Engineer: The target is a dystroglycan-type cadherin-like domain-containing protein from Actinomycetes: MVAPEPKLGTAPLPAPHDGDLYETRVTTNTPATVRYEVTGGALPKGPRLNKDTGGITGVPEDETKAECTVTARNTDGLPDARATYTITVRPLTPAR

The starting antibody Fv, numbered sequentially along each chain, is: VH: EVQLVESGGGLVQPGGSLRLSCAASGFTFDDYYMHWVRQAPGKGLEWVAYINPDDGSTDYADSVKGRFTISADTSKNTAYLQMNSLRAEDTAVYYCARSLGPPDGVPPNVFGYWGQGTLVTVSS VL: DIQMTQSPSSLSASVGDRVTITCRASQDIFIYLAWYQQKPGKAPKLLIYSADTLESGVPSRFSGSGSGTDFTLTISSLQPEDFATYYCQQALDLPLTFGQGTKVEIK

A model of the two together, with the target as the first chain:
Amino acid sequence: MVAPEPKLGTAPLPAPHDGDLYETRVTTNTPATVRYEVTGGALPKGPRLNKDTGGITGVPEDETKAECTVTARNTDGLPDARATYTITVRPLTPAR
Amino acid sequence: EVQLVESGGGLVQPGGSLRLSCAASGFTFDDYYMHWVRQAPGKGLEWVAYINPDDGSTDYADSVKGRFTISADTSKNTAYLQMNSLRAEDTAVYYCARSLGPPDGVPPNVFGYWGQGTLVTVSS
Amino acid sequence: DIQMTQSPSSLSASVGDRVTITCRASQDIFIYLAWYQQKPGKAPKLLIYSADTLESGVPSRFSGSGSGTDFTLTISSLQPEDFATYYCQQALDLPLTFGQGTKVEIK
């Protein structure tokens, strides 16, 4: 076996607040180069997935609970990895 | 106005090949997943394949893996379905469809816009 | 694969009737369920996505509900143009899958 089969991280993603900059990422357990893609469900409105890094960044626009299925596509002949994540966008941060 | 126009359907013998085209207009082609969905005569809908034109990522239904290839030419705003080793059970109207929107706030795998379809008949 | 089962396979109804079509997923798809209408010789048309969100231009007599595995399409007062076949489709995971369809016919 040349390299391990890719797997996506299972840690829960942080729960952002509506209107705050959200910055997180999904990653694989392998050094192999992968490309990331939303292949099911939906992201919250605002954040976008970076296909090269697995970063999910942006400002959520609505209080919502979203489930998204992310696929990490491997170019080295190994199987793709896929996982479904929940992102809960909490109410606007109260003013101080 | 979003428009999708399929072409390339026709009659072909088992084991033959066809290439379908889906000419797209009215939207930024690279921003949306493009799908092929087929419907055998008198039957229901079956998803076939998708492509993300931005990076060329694809996936296929098991029934067509290894025989069909989806592709896109972003300079022509056109998606293609290359169908090889055709079988009688591939006989269907083939629709191209665009995702409802980018994958933020709406599902990328909901078919918001459809072409009128092109018929592929695989018969001796 | 996520299997989608519609019920009933067909039904007969009169103009003005309330029509209910159900769709069951073989596993939890949360809210990621779409409904389509298809008339003979035409491409399908998106009615509802995310279980209960009405697509732009769709009449308000159409509504969707449900989450998890059980989903419902309701037509509150059937109109002559609503005689068609209806399909559900899950949008959570590949391969994308449709229900087998429900044909709504004039009584």

Analyst: All structures and outcomes here are computed predictions, untested by experiment.

Engineer: Does VH Y50W with VL Y32F leave binding intact?

Analyst: No, predicted binding falls sharply, and the mutant has no reliable pose. In the starting design, VH Y50 hydrogen-bonds to target E37 and R73, and VL Y32 to target E67. Both swaps remove a hydroxyl, which may explain the loss, though their effects can't be separated.

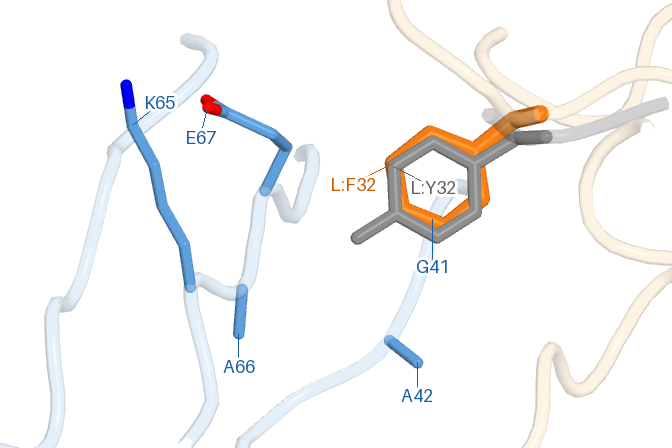
VL Y32F is shown near target G41 and E67, with the old side chain gray, the new one orange and target residues blue. Dashes in these pictures mark polar contacts in a single prediction; a bond that most other predictions lack is treated as absent in the text.

Engineer: Should VH D59S/G105N be avoided?

Analyst: Yes, modelled binding drops steeply, with no dependable pose. Serine cannot keep VH D59's salt bridge to target R73. VH G105 makes a backbone hydrogen bond with target L43, and a side chain might disturb that close approach.

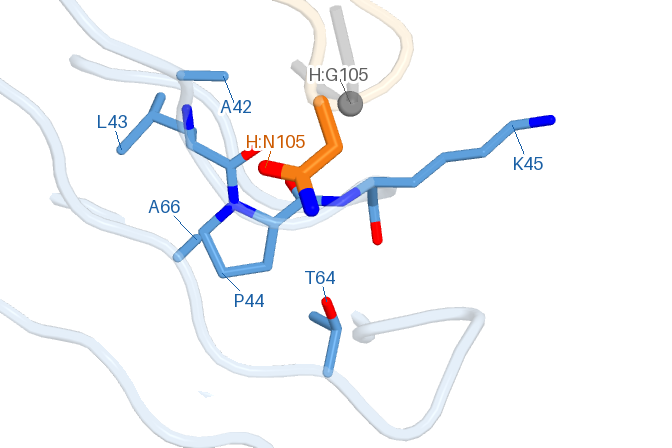
VH G105N is overlaid on the earlier pose, near target L43, P44 and K45.

Engineer: Is VH D54N a favourable change?

Analyst: No, it is predicted to be very unfavourable. The aspartate only grazes target K51, and asparagine makes no lasting contact. Nearby, VH N52 loses its hydrogen bond to target E37, and VH D55 its packing on target R35. Perhaps the charge helps position CDR-H2, but so slight a direct contact doesn't explain the drop.

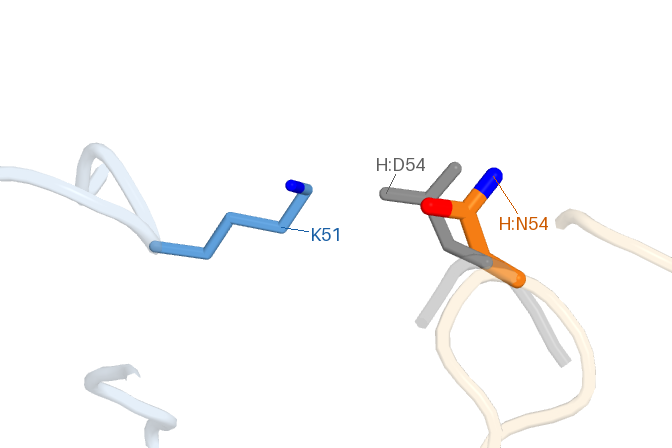
VH D54N is shown with target K51.

Engineer: After VH D104E with VL Y32M, does the binder attach better?

Analyst: No, it is expected to attach far less well, and its placement is uncertain. Glutamate lengthens a side chain that rests against target R48. Methionine removes the VL Y32 ring lying on target G41 and E67, along with its hydrogen bonding. Either could be responsible.

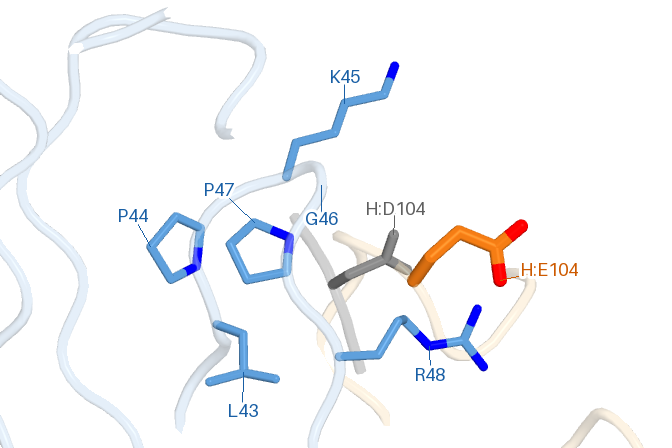
VH D104E is overlaid on the earlier pose, near target G46 and R48.

Engineer: What is the expected outcome of VH D59S alone?

Analyst: Predicted binding is impaired. The salt bridge to target R73 gives way to a faint contact, and VH N52 loses its bond to target E37. The bridge seems worth having despite nearby target D80's like charge. The earlier pair fares worse still, suggesting that VH G105N adds harm.

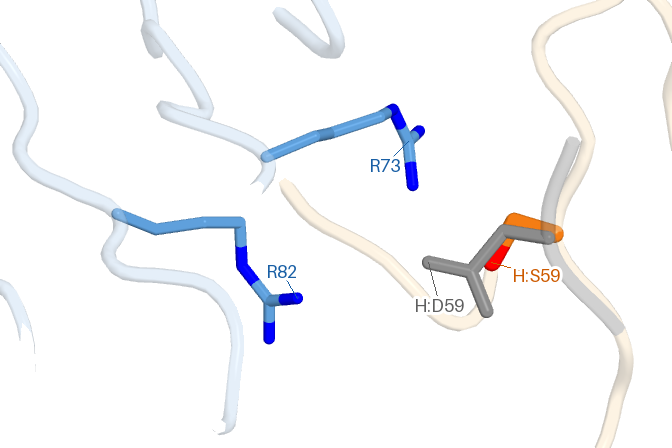
VH D59S is shown with target R73 and R82.

Engineer: How would VH N52Y/D104S change engagement with the target?

Analyst: It greatly weakens predicted engagement, leaving no trustworthy pose. A bulky ring replaces the small amide bonded to target E37, while serine removes the negative charge beside target R48. Crowding and lost attraction are both plausible.

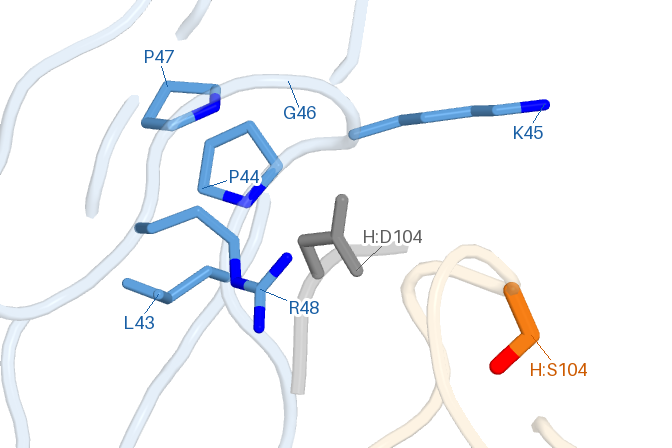
VH D104S is overlaid on the earlier pose, near target P44, G46 and R48.

Engineer: Does VH D55Y leave binding intact?

Analyst: Yes, and it improves predicted binding, so this mutant becomes the best design so far. Aspartate forms a salt bridge with target R35 but sits close to the negative E37. Tyrosine gives up the bridge and lies against target R35, E37 and K51. A neutral ring probably suits this mixed-charge patch by covering the long side chains without repelling any.

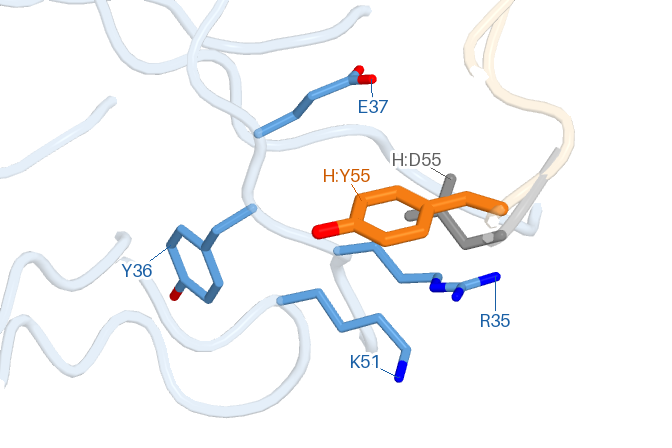
VH D55Y is shown with target R35, E37 and K51.

Engineer: Should VH Y33L/S57L be avoided on top of that?

Analyst: Yes, computed binding drops. VH L57 gains packing against target R35 and E37, but VH L33 scarcely reaches E37 and cannot supply tyrosine's hydrogen bonds. The added nonpolar contact apparently fails to make up for them.

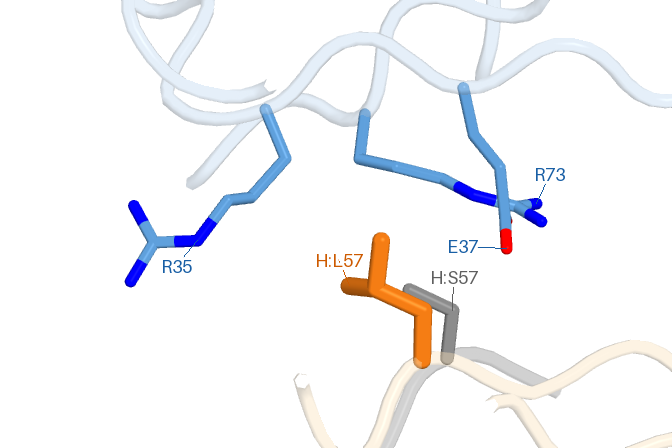
VH S57L is shown with target R35, E37 and R73.

Engineer: Is VH Y55K/S57Q favourable?

Analyst: No, the prediction is unfavourable. Glutamine reaches target E37 and R73 more fully than serine, but lysine keeps only the ring's contact with target K51. Lost coverage and a positive charge near target R35 and K51 may outweigh the gain.

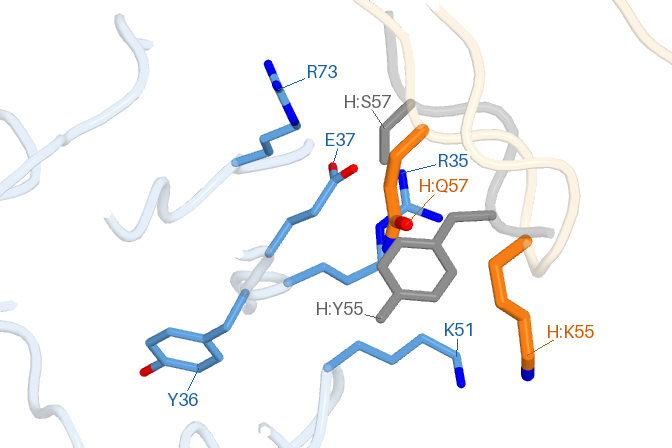
VH Y55K/S57Q is shown with target R35, E37, K51 and R73.

Engineer: Does VH D104S with VL F30R make the binder attach better?

Analyst: No, modelled attachment is much poorer. Serine trades packing on target R48 for hydrogen bonds to the backbone of target P44, G46 and P47. Arginine adds a salt bridge to target E67, while VL Y32 loses its bond to that side chain. Extra polar contacts evidently don't guarantee a better design.

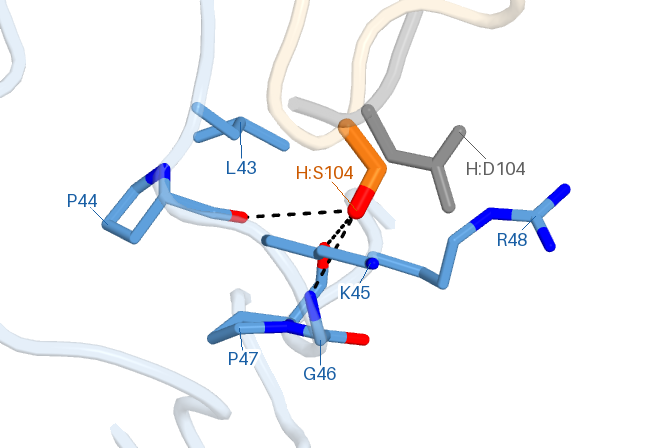
VH D104S is shown with target P44, G46, P47 and R48.

Engineer: How does VL F30M/A91L compare with the best design so far?

Analyst: It is predicted to bind less well. Methionine touches target K65 as well as E67, and VL L91 keeps the backbone bond to target G41. However, VH P103 leaves target V38, and the bonds from VH G105 to target L43 and VL Y32 to the E67 side chain disappear. The added bulk may shift neighbouring loops.

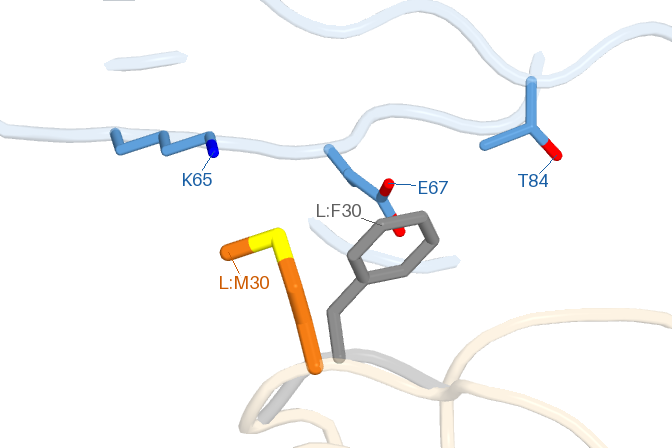
VL F30M is shown with target K65 and E67.

Engineer: How would VL F30Y/L94V change engagement?

Analyst: It weakens engagement in the prediction. Tyrosine rests on target E67 just as phenylalanine does, whereas the shorter valine loses leucine's contact with target T39 and only brushes R82. That points toward VL L94V, without isolating it.

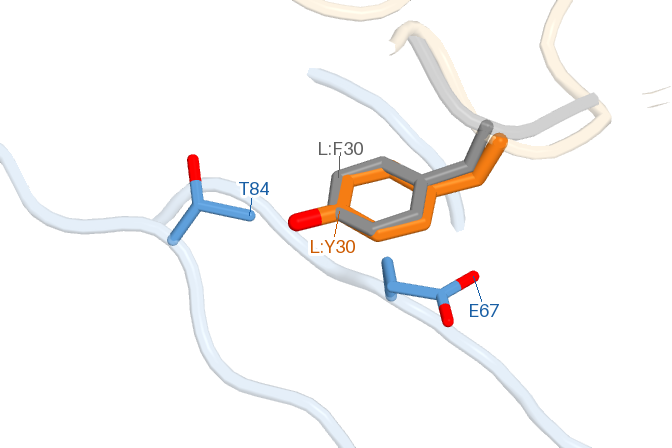
VL F30Y is shown with target E67 and T84.

Engineer: Does VH P108I with VL L96Y leave binding intact?

Analyst: Yes, predicted binding improves, and both swaps join VH D55Y in the best design so far. Proline only skims target V38 and G41, and leucine has no stable contact. Now isoleucine presses against target T39, while tyrosine hydrogen-bonds to its backbone, a bond VH N109 loses. VL L94 also gains packing on target R82. A closer fit around T39 probably helps, though neither swap can take sole credit.

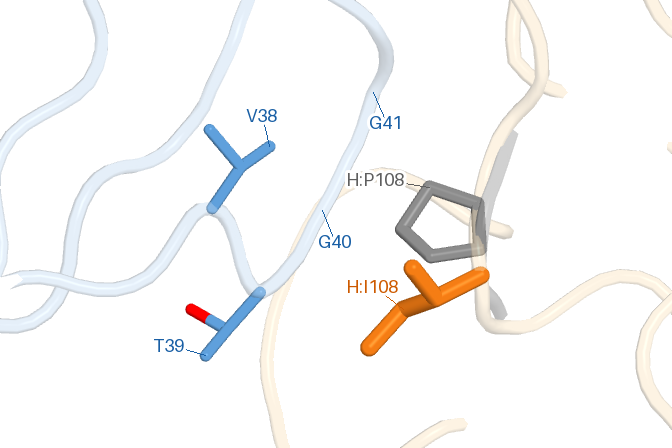
VH P108I is shown with target V38, T39 and G41.

Engineer: Should VL F30R by itself be avoided?

Analyst: Yes, expected binding drops, even though arginine keeps the packing on target E67 and adds a salt bridge. The contacts don't explain this. Possibly the bridge doesn't repay the cost of taking water away from the charges.

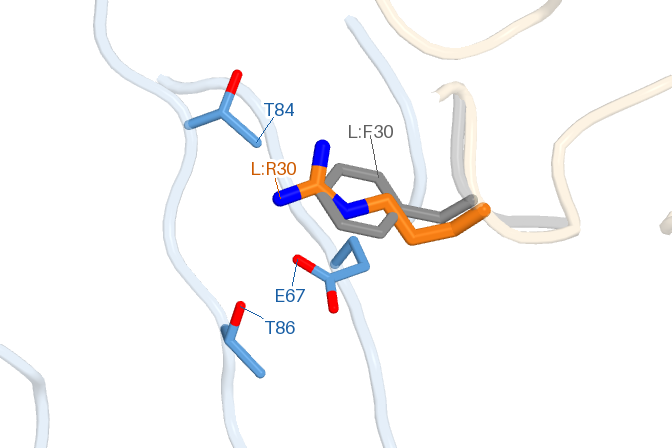
VL F30R is shown with target E67, T84 and T86.

Engineer: Is VL F30H a favourable change?

Analyst: It is predicted to be neutral, so phenylalanine stays. Histidine lies against target E67 in the same way, suggesting that a flat ring serves here even when it is more polar.

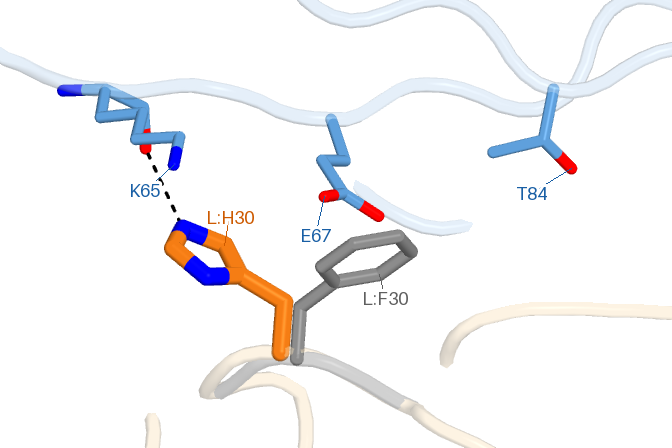
VL F30H is shown with target K65 and E67.

Engineer: After VH Y55W, does the binder attach better?

Analyst: No, modelled attachment is about as before, so tyrosine stays. Tryptophan keeps target R35 and K51 but exchanges E37 for R73, which VH D59 now also packs against. Either ring seems to cover this patch adequately.

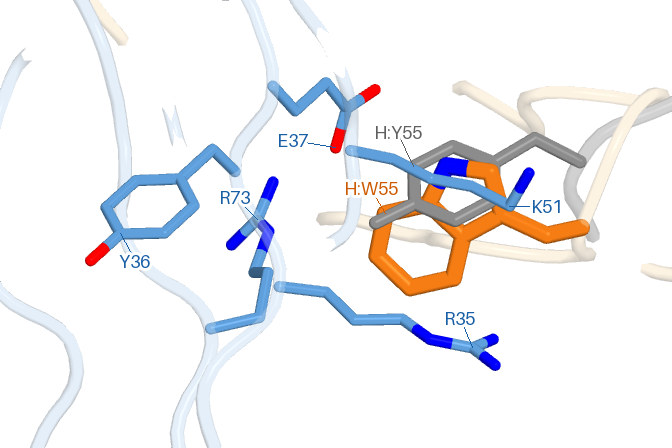
VH Y55W is shown with target R35, E37, K51 and R73.

Engineer: Which design is best overall?

Analyst: The one with VH D55Y/P108I and VL L96Y, which has a confidently modelled interface and is predicted to bind far better than the start: VH: EVQLVESGGGLVQPGGSLRLSCAASGFTFDDYYMHWVRQAPGKGLEWVAYINPDYGSTDYADSVKGRFTISADTSKNTAYLQMNSLRAEDTAVYYCARSLGPPDGVPINVFGYWGQGTLVTVSS VL: DIQMTQSPSSLSASVGDRVTITCRASQDIFIYLAWYQQKPGKAPKLLIYSADTLESGVPSRFSGSGSGTDFTLTISSLQPEDFATYYCQQALDLPYTFGQGTKVEIK

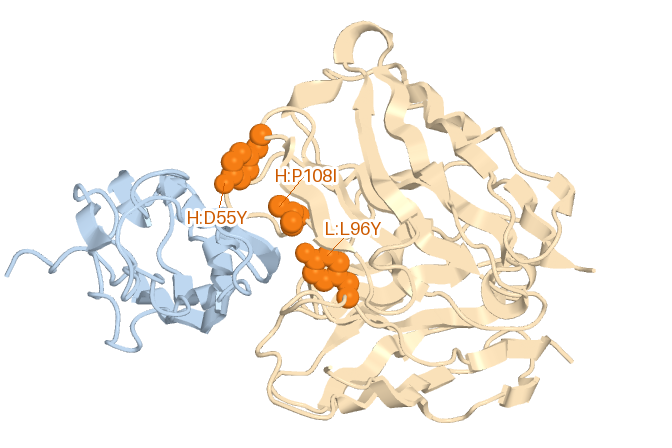
The final complex shows the target in pale blue, the binder in pale orange and the changed side chains as orange spheres.

Engineer: What does this target want from a binder?

Analyst: The predictions favour hydrogen-bond donors around target E37, supplied by VH Y33, Y50 and S57, and an uncharged aromatic at VH 55 across target R35 and K51. They favour keeping aspartates at VH 54, at VH 59 opposite target R73 and, less certainly, at VH 104 beside target R48. VL D93 pairs with target R82, though it is never varied.

Target T39 suits nonpolar contact from VH I108 and VL L94, with VL Y96 bonding to its backbone. Target G41 and E67 suit VL Y32 and a ring at VL 30, while VL A91 and L92 make backbone bonds to target G41 and T69.

The predictions argue against arginine at VL 30 and against removing the charge at VH 54 or 59. On the weaker evidence of paired swaps, they also discourage lysine at VH 55, replacing the hydrogen-bonding tyrosines, shortening VL L94, and enlarging VH N52, VH G105 or VL A91.